The target is a bacterial addiction module toxin.

Target sequence: MYQVILEEPVQRQIRKLDPFVQKRLFRALVKLEKNPRAAGTKKLRGINDLYRLRVGDFRVLYQIEDDKLFVLVVALGHRRDIYRF

Starting nanobody, numbered sequentially along its chain: QVQLQESGGGLVQAGDSLRLSCAASGRTSSLVAAGWFRQAPGKEREFVAGIILQVGLTHYADFVKGRFTISRDNVKNTVYLQMNSLKPEDTAVYYCAAGASVGLSDSGEGYTYWGQGTQVTVSS

This is the structural model for those sequences.
């Protein structure tokens, strides 16, 4: 199984969310431990084999290191944030 | 650094209940998950139960079969293992573990910090 590690900025973002959303996000993150490429994930083209997990209105970005069996969660964003920049 | 201290172990009879506690001190705000492991003499350490501290999501080894319950008190920085209907095969040293990974994994590799263990002995 993979170790799923949250970078500190991601941890802080999750703490600010509604408790129901927090629980939903953690349930989805736990599933990455068994299969970081399961349904609901997408490999993004480009730098460093970045992956996206969709959880409701949120997107979780992460990297997979298969040799060391870890997943590094590097970003969390609401889908609307794209339209505000 | 985080220090973990287990307590609550002892000698009990089959069918009895026992509650283990694990008090965390130090930089506990970095902890994401905690769990309990056990090791009987001559056997490998095995996962018992895990919890994501912030949201209370739990996971149990199959042999628990609803007999044990993991919980936490975030005010006291303490994790508990309520053990009911104890059997002689539950005899082991029980270890508390915690780490910064999402940590419902039963491998132990996501748990950075470990306590020294508390002995639980269940007589027939």
């Amino acid at each position: 199984m993979y170790q799923v590690i949250l970078e500190e900025p991601v941890q802080r973002q999750i703490r600010k969310l509604d408790p129901f959303v927090q629980k939903r996000l953690f349930r989805a993150l736990v599933k990455l431990e068994k299969n970081p490429r399961a349904a609901g994930t997408k490999k993004l083209r480009g730098i460093n084999d970045l992956y996206r997990l969709r959880v409701g209105d949120f997107r979780v970005l992460y990297q997979i290191e298969d040799d060391k069996l870890f997943v590094l969660v590097v970003a969390l964003g609401h889908r609307r944030d794209i339209y505000r920049f | 650094q985080v220090q973990l201290q287990e307590s609550g172990g002892g000698l009990v009879q089959a069918g009895d209940s026992l509650r283990l506690s694990c008090a965390a001190s130090g930089r506990t705000s970095s902890l994401v998950a905690a769990g309990w492991f056990r090791q009987a003499p001559g056997k490998e350490r095995e996962f018992v139960a895990g919890i994501i501290l912030q949201v209370g999501l739990t996971h149990y080894a199959d042999f628990v079969k609803g007999r044990f319950t993991i919980s936490r008190d975030n005010v006291k920085n303490t994790v508990y293992l309520q053990m009911n209907s104890l059997k002689p095969e539950d005899t082991a040293v029980y270890y508390c573990a915690a780490g910064a990974s999402v940590g419902l994994s039963d491998s132990g590799e996501g748990y950075t910090y470990w306590g020294q263990g508390t002995q639980v002995t269940v007589s027939s």

All structures and changes in binding described here come from computation, not measurement.

## Mutant 1

What happens with Q to I at position 54, in the binder's CDR2, plus G to Y at position 103, in CDR3? The mutant ranks lower than the starting design, which remains the incumbent. Q54 lay against target R15 and F26 and hydrogen-bonded to Q22, while G103's backbone bonded to target E33. The mutant has no reliable pose, and neither mutation can be blamed alone.

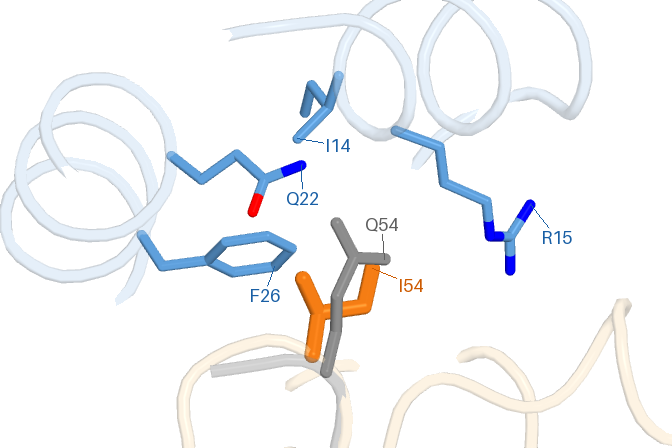
Q to I at position 54 near target I14, R15, Q22 and F26, with the old side chain gray, the new one orange and target residues blue. The close-ups each come from a single predicted structure, whose polar contacts are dashed; a bond that most other predictions lack is treated as absent in the text.

## Mutant 2

Do I to W at position 52 and L to Y at position 104 help? Together they are expected to hurt. I52 rested on target F26, and L104 only grazed E33. The larger rings may crowd the interface, but the mutant's placement is too uncertain to tell.

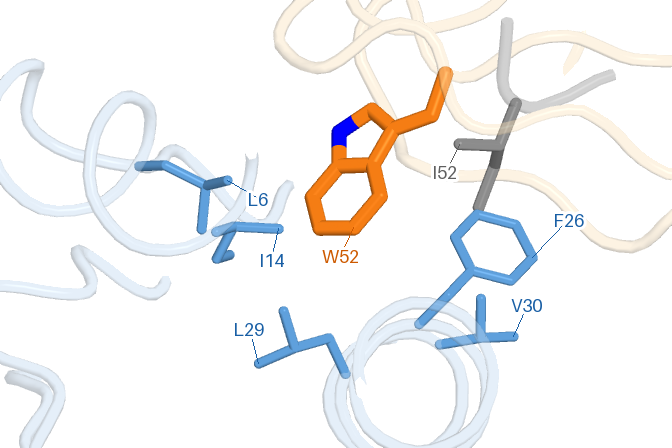
I to W at position 52, with target L6, I14, F26, L29 and V30.

## Mutant 3

How about S to I at position 105 alone? A weaker binder is expected. This CDR3 serine only brushed target E33, yet isoleucine leaves the pose in doubt. So faint a contact does not explain the loss.

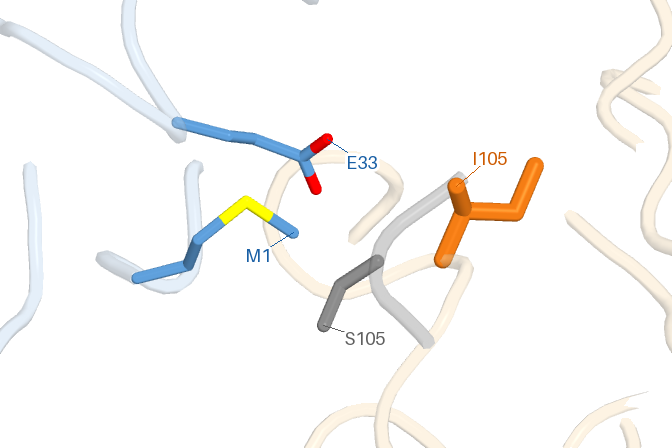
S to I at position 105, overlaid on the earlier pose, with target M1 and E33.

## Mutant 4

Where does L to M at position 57, with G to E at position 110, leave the design? It ranks lower. L57 in CDR2 covered target K23, F26 and R27, while G110 in CDR3 hardly reached Q3. No dependable pose emerges to show what replaces those contacts.

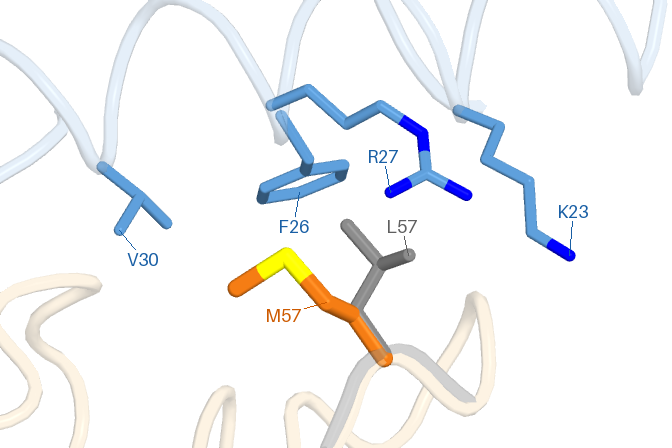
L to M at position 57, overlaid on the earlier pose, with target K23, F26, R27 and V30.

## Mutant 5

What does Q to D at position 54 do? The ranking is essentially unchanged, so the incumbent stays. D54 trades glutamine's contacts for a salt bridge with target R15. Binder L31 gains a backbone hydrogen bond to R15, and V32 reaches target L6 and F26. However, binder V102 leaves target L29, and G103 loses its bond to E33. Gains and losses appear to cancel.

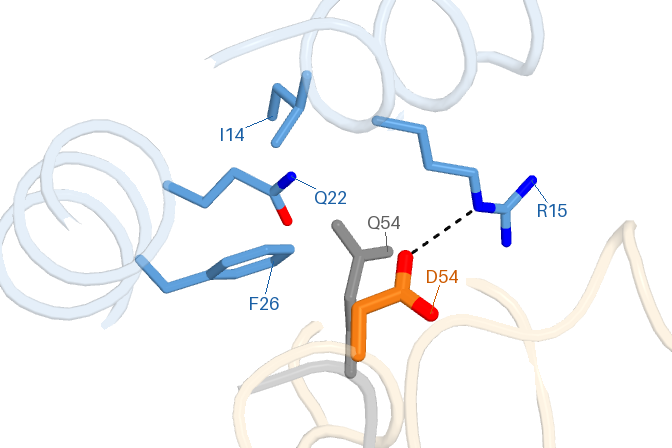
Q to D at position 54, with target I14, R15, Q22 and F26.

## Mutant 6

How does I to S at position 52 fare alongside G to R at position 103? This mutant is expected to be a much stronger binder and becomes the incumbent. S52 still meets target F26. Where glycine offered only a backbone bond, R103 lies along target V30 and E33 and forms a salt bridge with E33.

Elsewhere, binder A100 pairs backbones with target L6, and V32 gains L6 and F26, although Q54 loses its bond to target Q22 and L57 leaves F26. The charge pair is a plausible source of the gain, but the mutations arrive together.

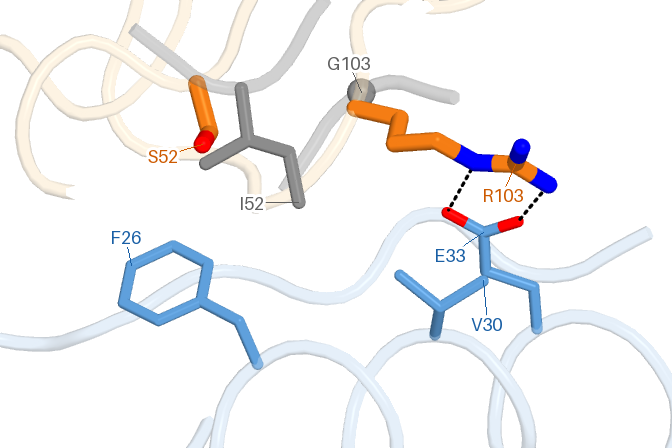
G to R at position 103 and I to S at position 52, with target F26, V30 and E33.

## Mutant 7

Does S to F at position 52 suit the new incumbent? It ranks far lower. Serine sat against target F26, and phenylalanine yields no trustworthy pose. Taken with the earlier tryptophan, this suggests too little room for an aromatic ring.

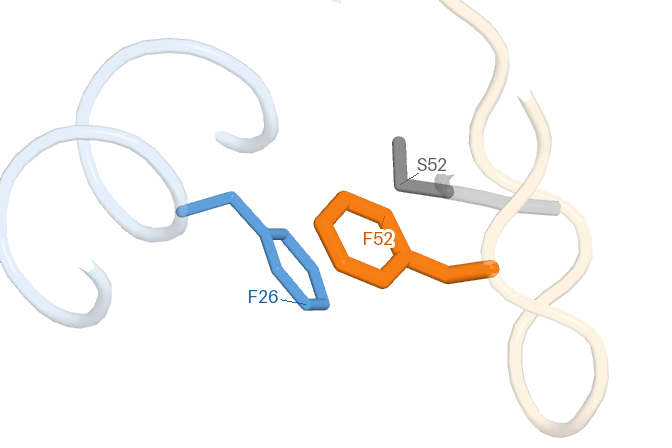
S to F at position 52, beside target F26.

## Mutant 8

What follows from S to I at position 101 and R to A at position 103? The pair is expected to hurt badly. S101 touched and hydrogen-bonded to target Q3, and R103 engaged V30 and E33. Neither new side chain can make those polar interactions, and the pose becomes uncertain.

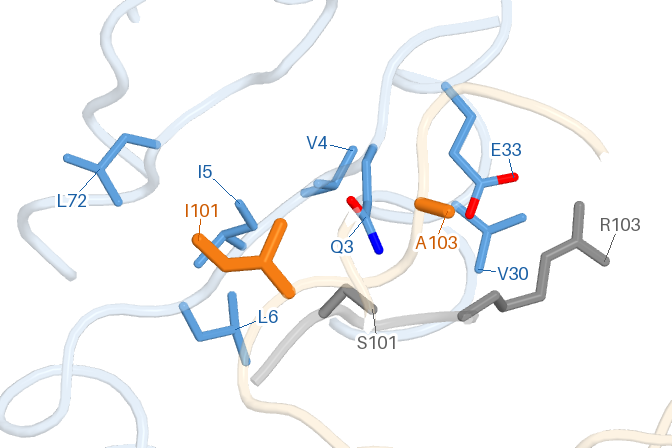
S to I at position 101 and R to A at position 103, overlaid on the earlier pose, with target Q3, V4, V30 and E33.

## Mutant 9

And S to the side, how does position 54 respond to Q to S? A much weaker binder is expected. The incumbent's Q54 leans on target R15, and with serine the complex cannot be placed reliably. Serine may be too short to keep that contact, and it lacks the charge that let aspartate pair with R15.

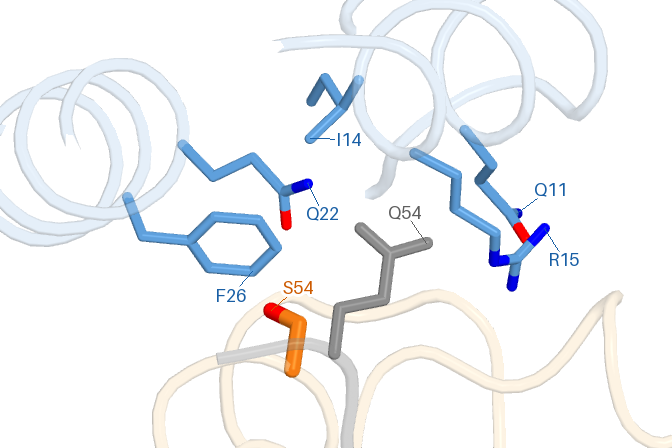
Q to S at position 54, with target Q11, I14, R15, Q22 and F26.

## Mutant 10

What comes of R to D at position 27, in CDR1, with S to N at position 52? The mutant falls far below the incumbent in rank. Binder R27 formed a salt bridge with target E8, and S52 touched F26. Aspartate could repel E8, though without a settled pose or separate mutants this remains an inference.

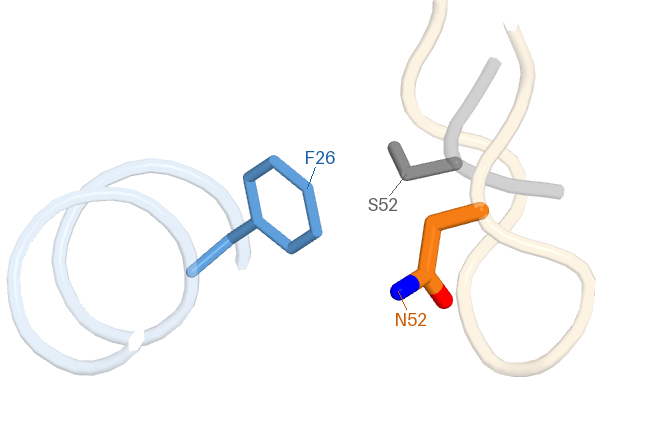
S to N at position 52, beside target F26.

## Mutant 11

Is A to M at position 100 useful? It is expected to hurt severely. A100 in CDR3 hydrogen-bonds, backbone to backbone, with L6 on a target strand. Methionine gives no clear pose, perhaps because its bulk keeps the backbones apart.

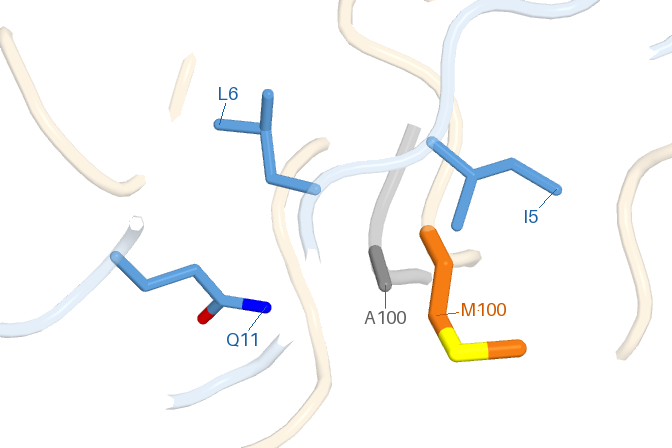
A to M at position 100, with target I5, L6 and Q11.

## Mutant 12

How do S to I at position 30 and S to N at position 105 perform? They rank much lower. In the incumbent, S30 in CDR1 sits against target E8, and S105 against Q3. Both replacements are larger and may fit poorly, but the pose is too doubtful to locate the trouble.

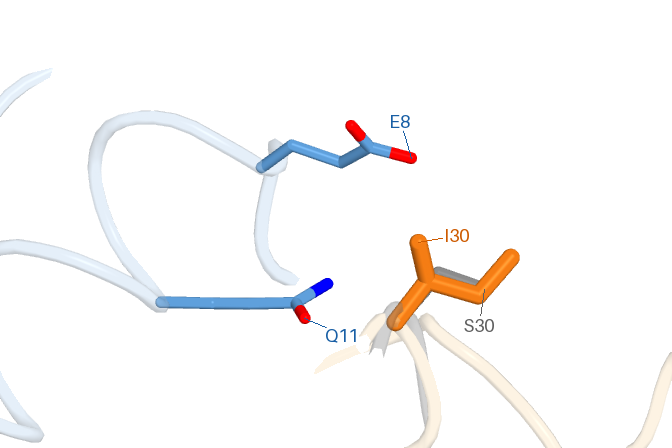
S to I at position 30, overlaid on the earlier pose, with target E8 and Q11.

## Mutant 13

What about R to H at position 103 with Y to H at position 111? This is expected to be a weaker binder. H103 still touches target V30 and E33, but a hydrogen bond replaces the salt bridge. H111 in CDR3 keeps tyrosine's contact with target I5. Histidine is mostly uncharged at neutral pH, so the lost charge pair is a likely cause, though position 111 may contribute.

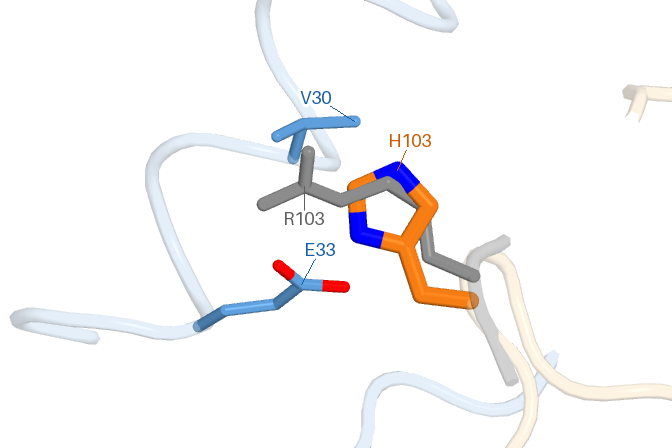
R to H at position 103, with target V30 and E33.

## Mutant 14

Where do R to T at position 27 and S to D at position 30 land? They rank far lower. Both original binder residues contacted target E8. The mutations remove a positive charge and add a negative one near that glutamate, which may be why no firm pose is found.

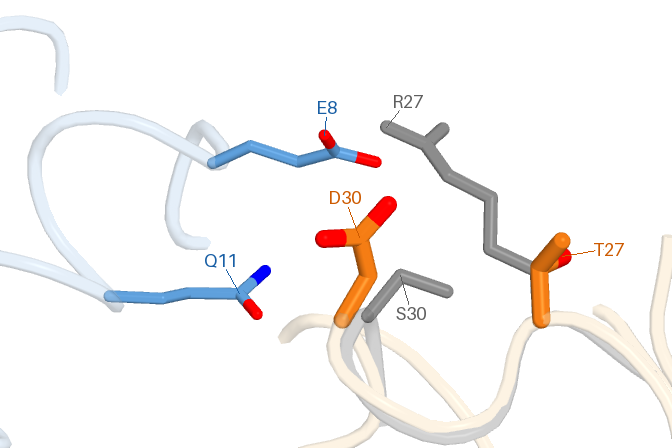
S to D at position 30 and R to T at position 27, overlaid on the earlier pose, with target E8 and Q11.

## Mutant 15

What is the effect of Q to M at position 54? It is expected to help, and the mutant becomes the incumbent. Glutamine touched only target R15, whereas methionine nestles among I14, R15, Q22 and F26. A long, flexible, nonpolar side chain seems to fill this hollow better than polar glutamine or the short serine and aspartate. Branched isoleucine was tried only alongside another mutation.

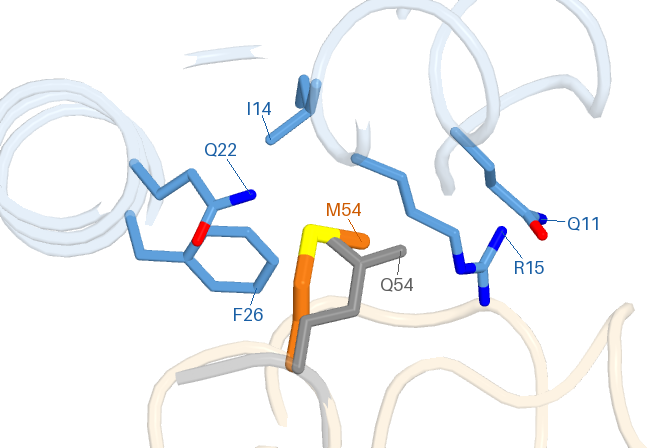
Q to M at position 54, with target Q11, I14, R15, Q22 and F26.

## Mutant 16

How much does V to I at position 32 matter? The result is expected to be a far weaker binder. V32 in CDR1 touches target L6, Q11 and F26, while I32 keeps Q11 and F26 but loses L6. The site may be so snug that one extra carbon shifts the fit.

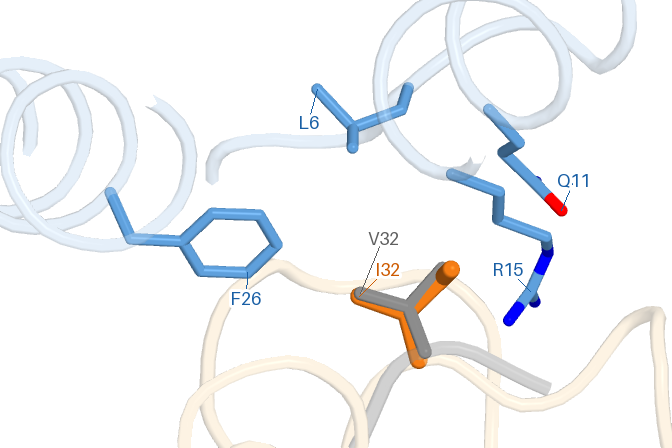
V to I at position 32, with target L6, Q11, R15 and F26.

## Mutant 17

What does R to A at position 103 do by itself? It ranks much lower. Alanine cannot form the salt bridge with target E33 or match arginine's reach across V30, and the pose becomes unreliable. This single mutation shows how much the incumbent's predicted binding depends on R103.

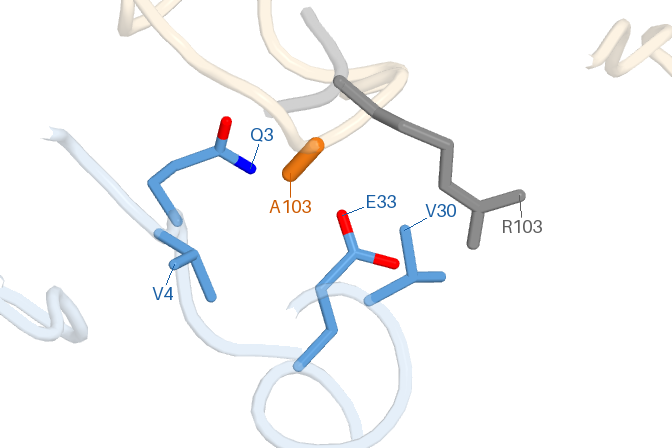
R to A at position 103, with target Q3, V4, V30 and E33.

## Mutant 18

How does S to I at position 52 combine with L to D at position 57? The mutant ranks higher and takes over as the incumbent. The restored I52 meets target F26, as serine did. L57 merely leaned on target R27, whereas D57 forms salt bridges with target K23 and R27. Charge pairing on this helix probably helps, though isoleucine may share the credit.

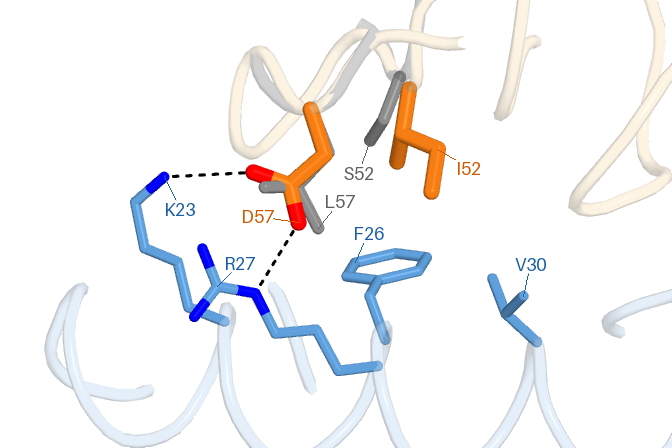
L to D at position 57 and S to I at position 52, with target K23, F26, R27 and V30.

## Mutant 19

What results from S to G at position 30 and D to T at position 57? They are expected to hurt considerably, so the incumbent stands. G30 swaps serine's contact with target E8 for a backbone hydrogen bond to Q11. T57 loses the salt bridges and holds no lasting contact, and binder Y111 comes away from target I5 and F70. The lost charge plausibly matters, but its share is not isolated.

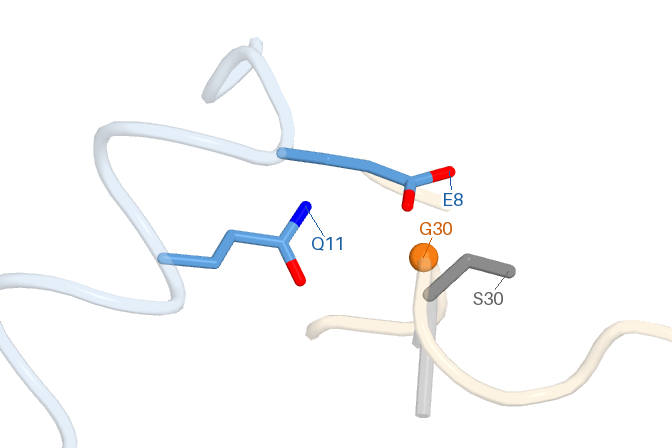
S to G at position 30, with target E8 and Q11.

## What this target wants

The best design is mutant 18, which ranks far above the start and has a confidently predicted interface. Its net mutations are Q to M at position 54, L to D at position 57 and G to R at position 103.

Final sequence: QVQLQESGGGLVQAGDSLRLSCAASGRTSSLVAAGWFRQAPGKEREFVAGIILMVGDTHYADFVKGRFTISRDNVKNTVYLQMNSLKPEDTAVYYCAAGASVRLSDSGEGYTYWGQGTQVTVSS

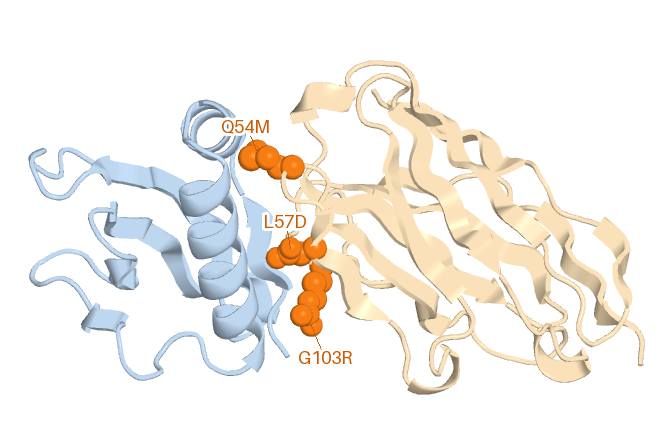
The final complex, with the target pale blue, the binder pale orange and side chains that differ from the start as orange spheres.

The predictions favor a nonpolar core around target F26, built from binder V32, I52, M54, V55 and V102. Position 54 does best with a long, flexible hydrophobe, position 32 prefers valine to isoleucine, and position 52 accommodates isoleucine or serine.

Around that core, they favor complementary charges: binder R103 opposite target E33, binder D57 opposite target K23 and R27, and binder R27 opposite target E8. Support is most direct for R103, since the others were changed only in pairs.

CDR3 also follows the target's strand, with binder A100 and V102 bonding to the backbones of L6 and V4, S101 and S105 meeting Q3, and Y111 resting on I5 and F70. In CDR1, the backbone of S29 bonds to target R15.

The predictions argue against aromatic rings at binder position 52, serine at 54, extra bulk at 32, 100 or 105, and loss of the arginine at 103. More tentatively, they discourage acidic residues at binder positions 27 and 30, next to target E8.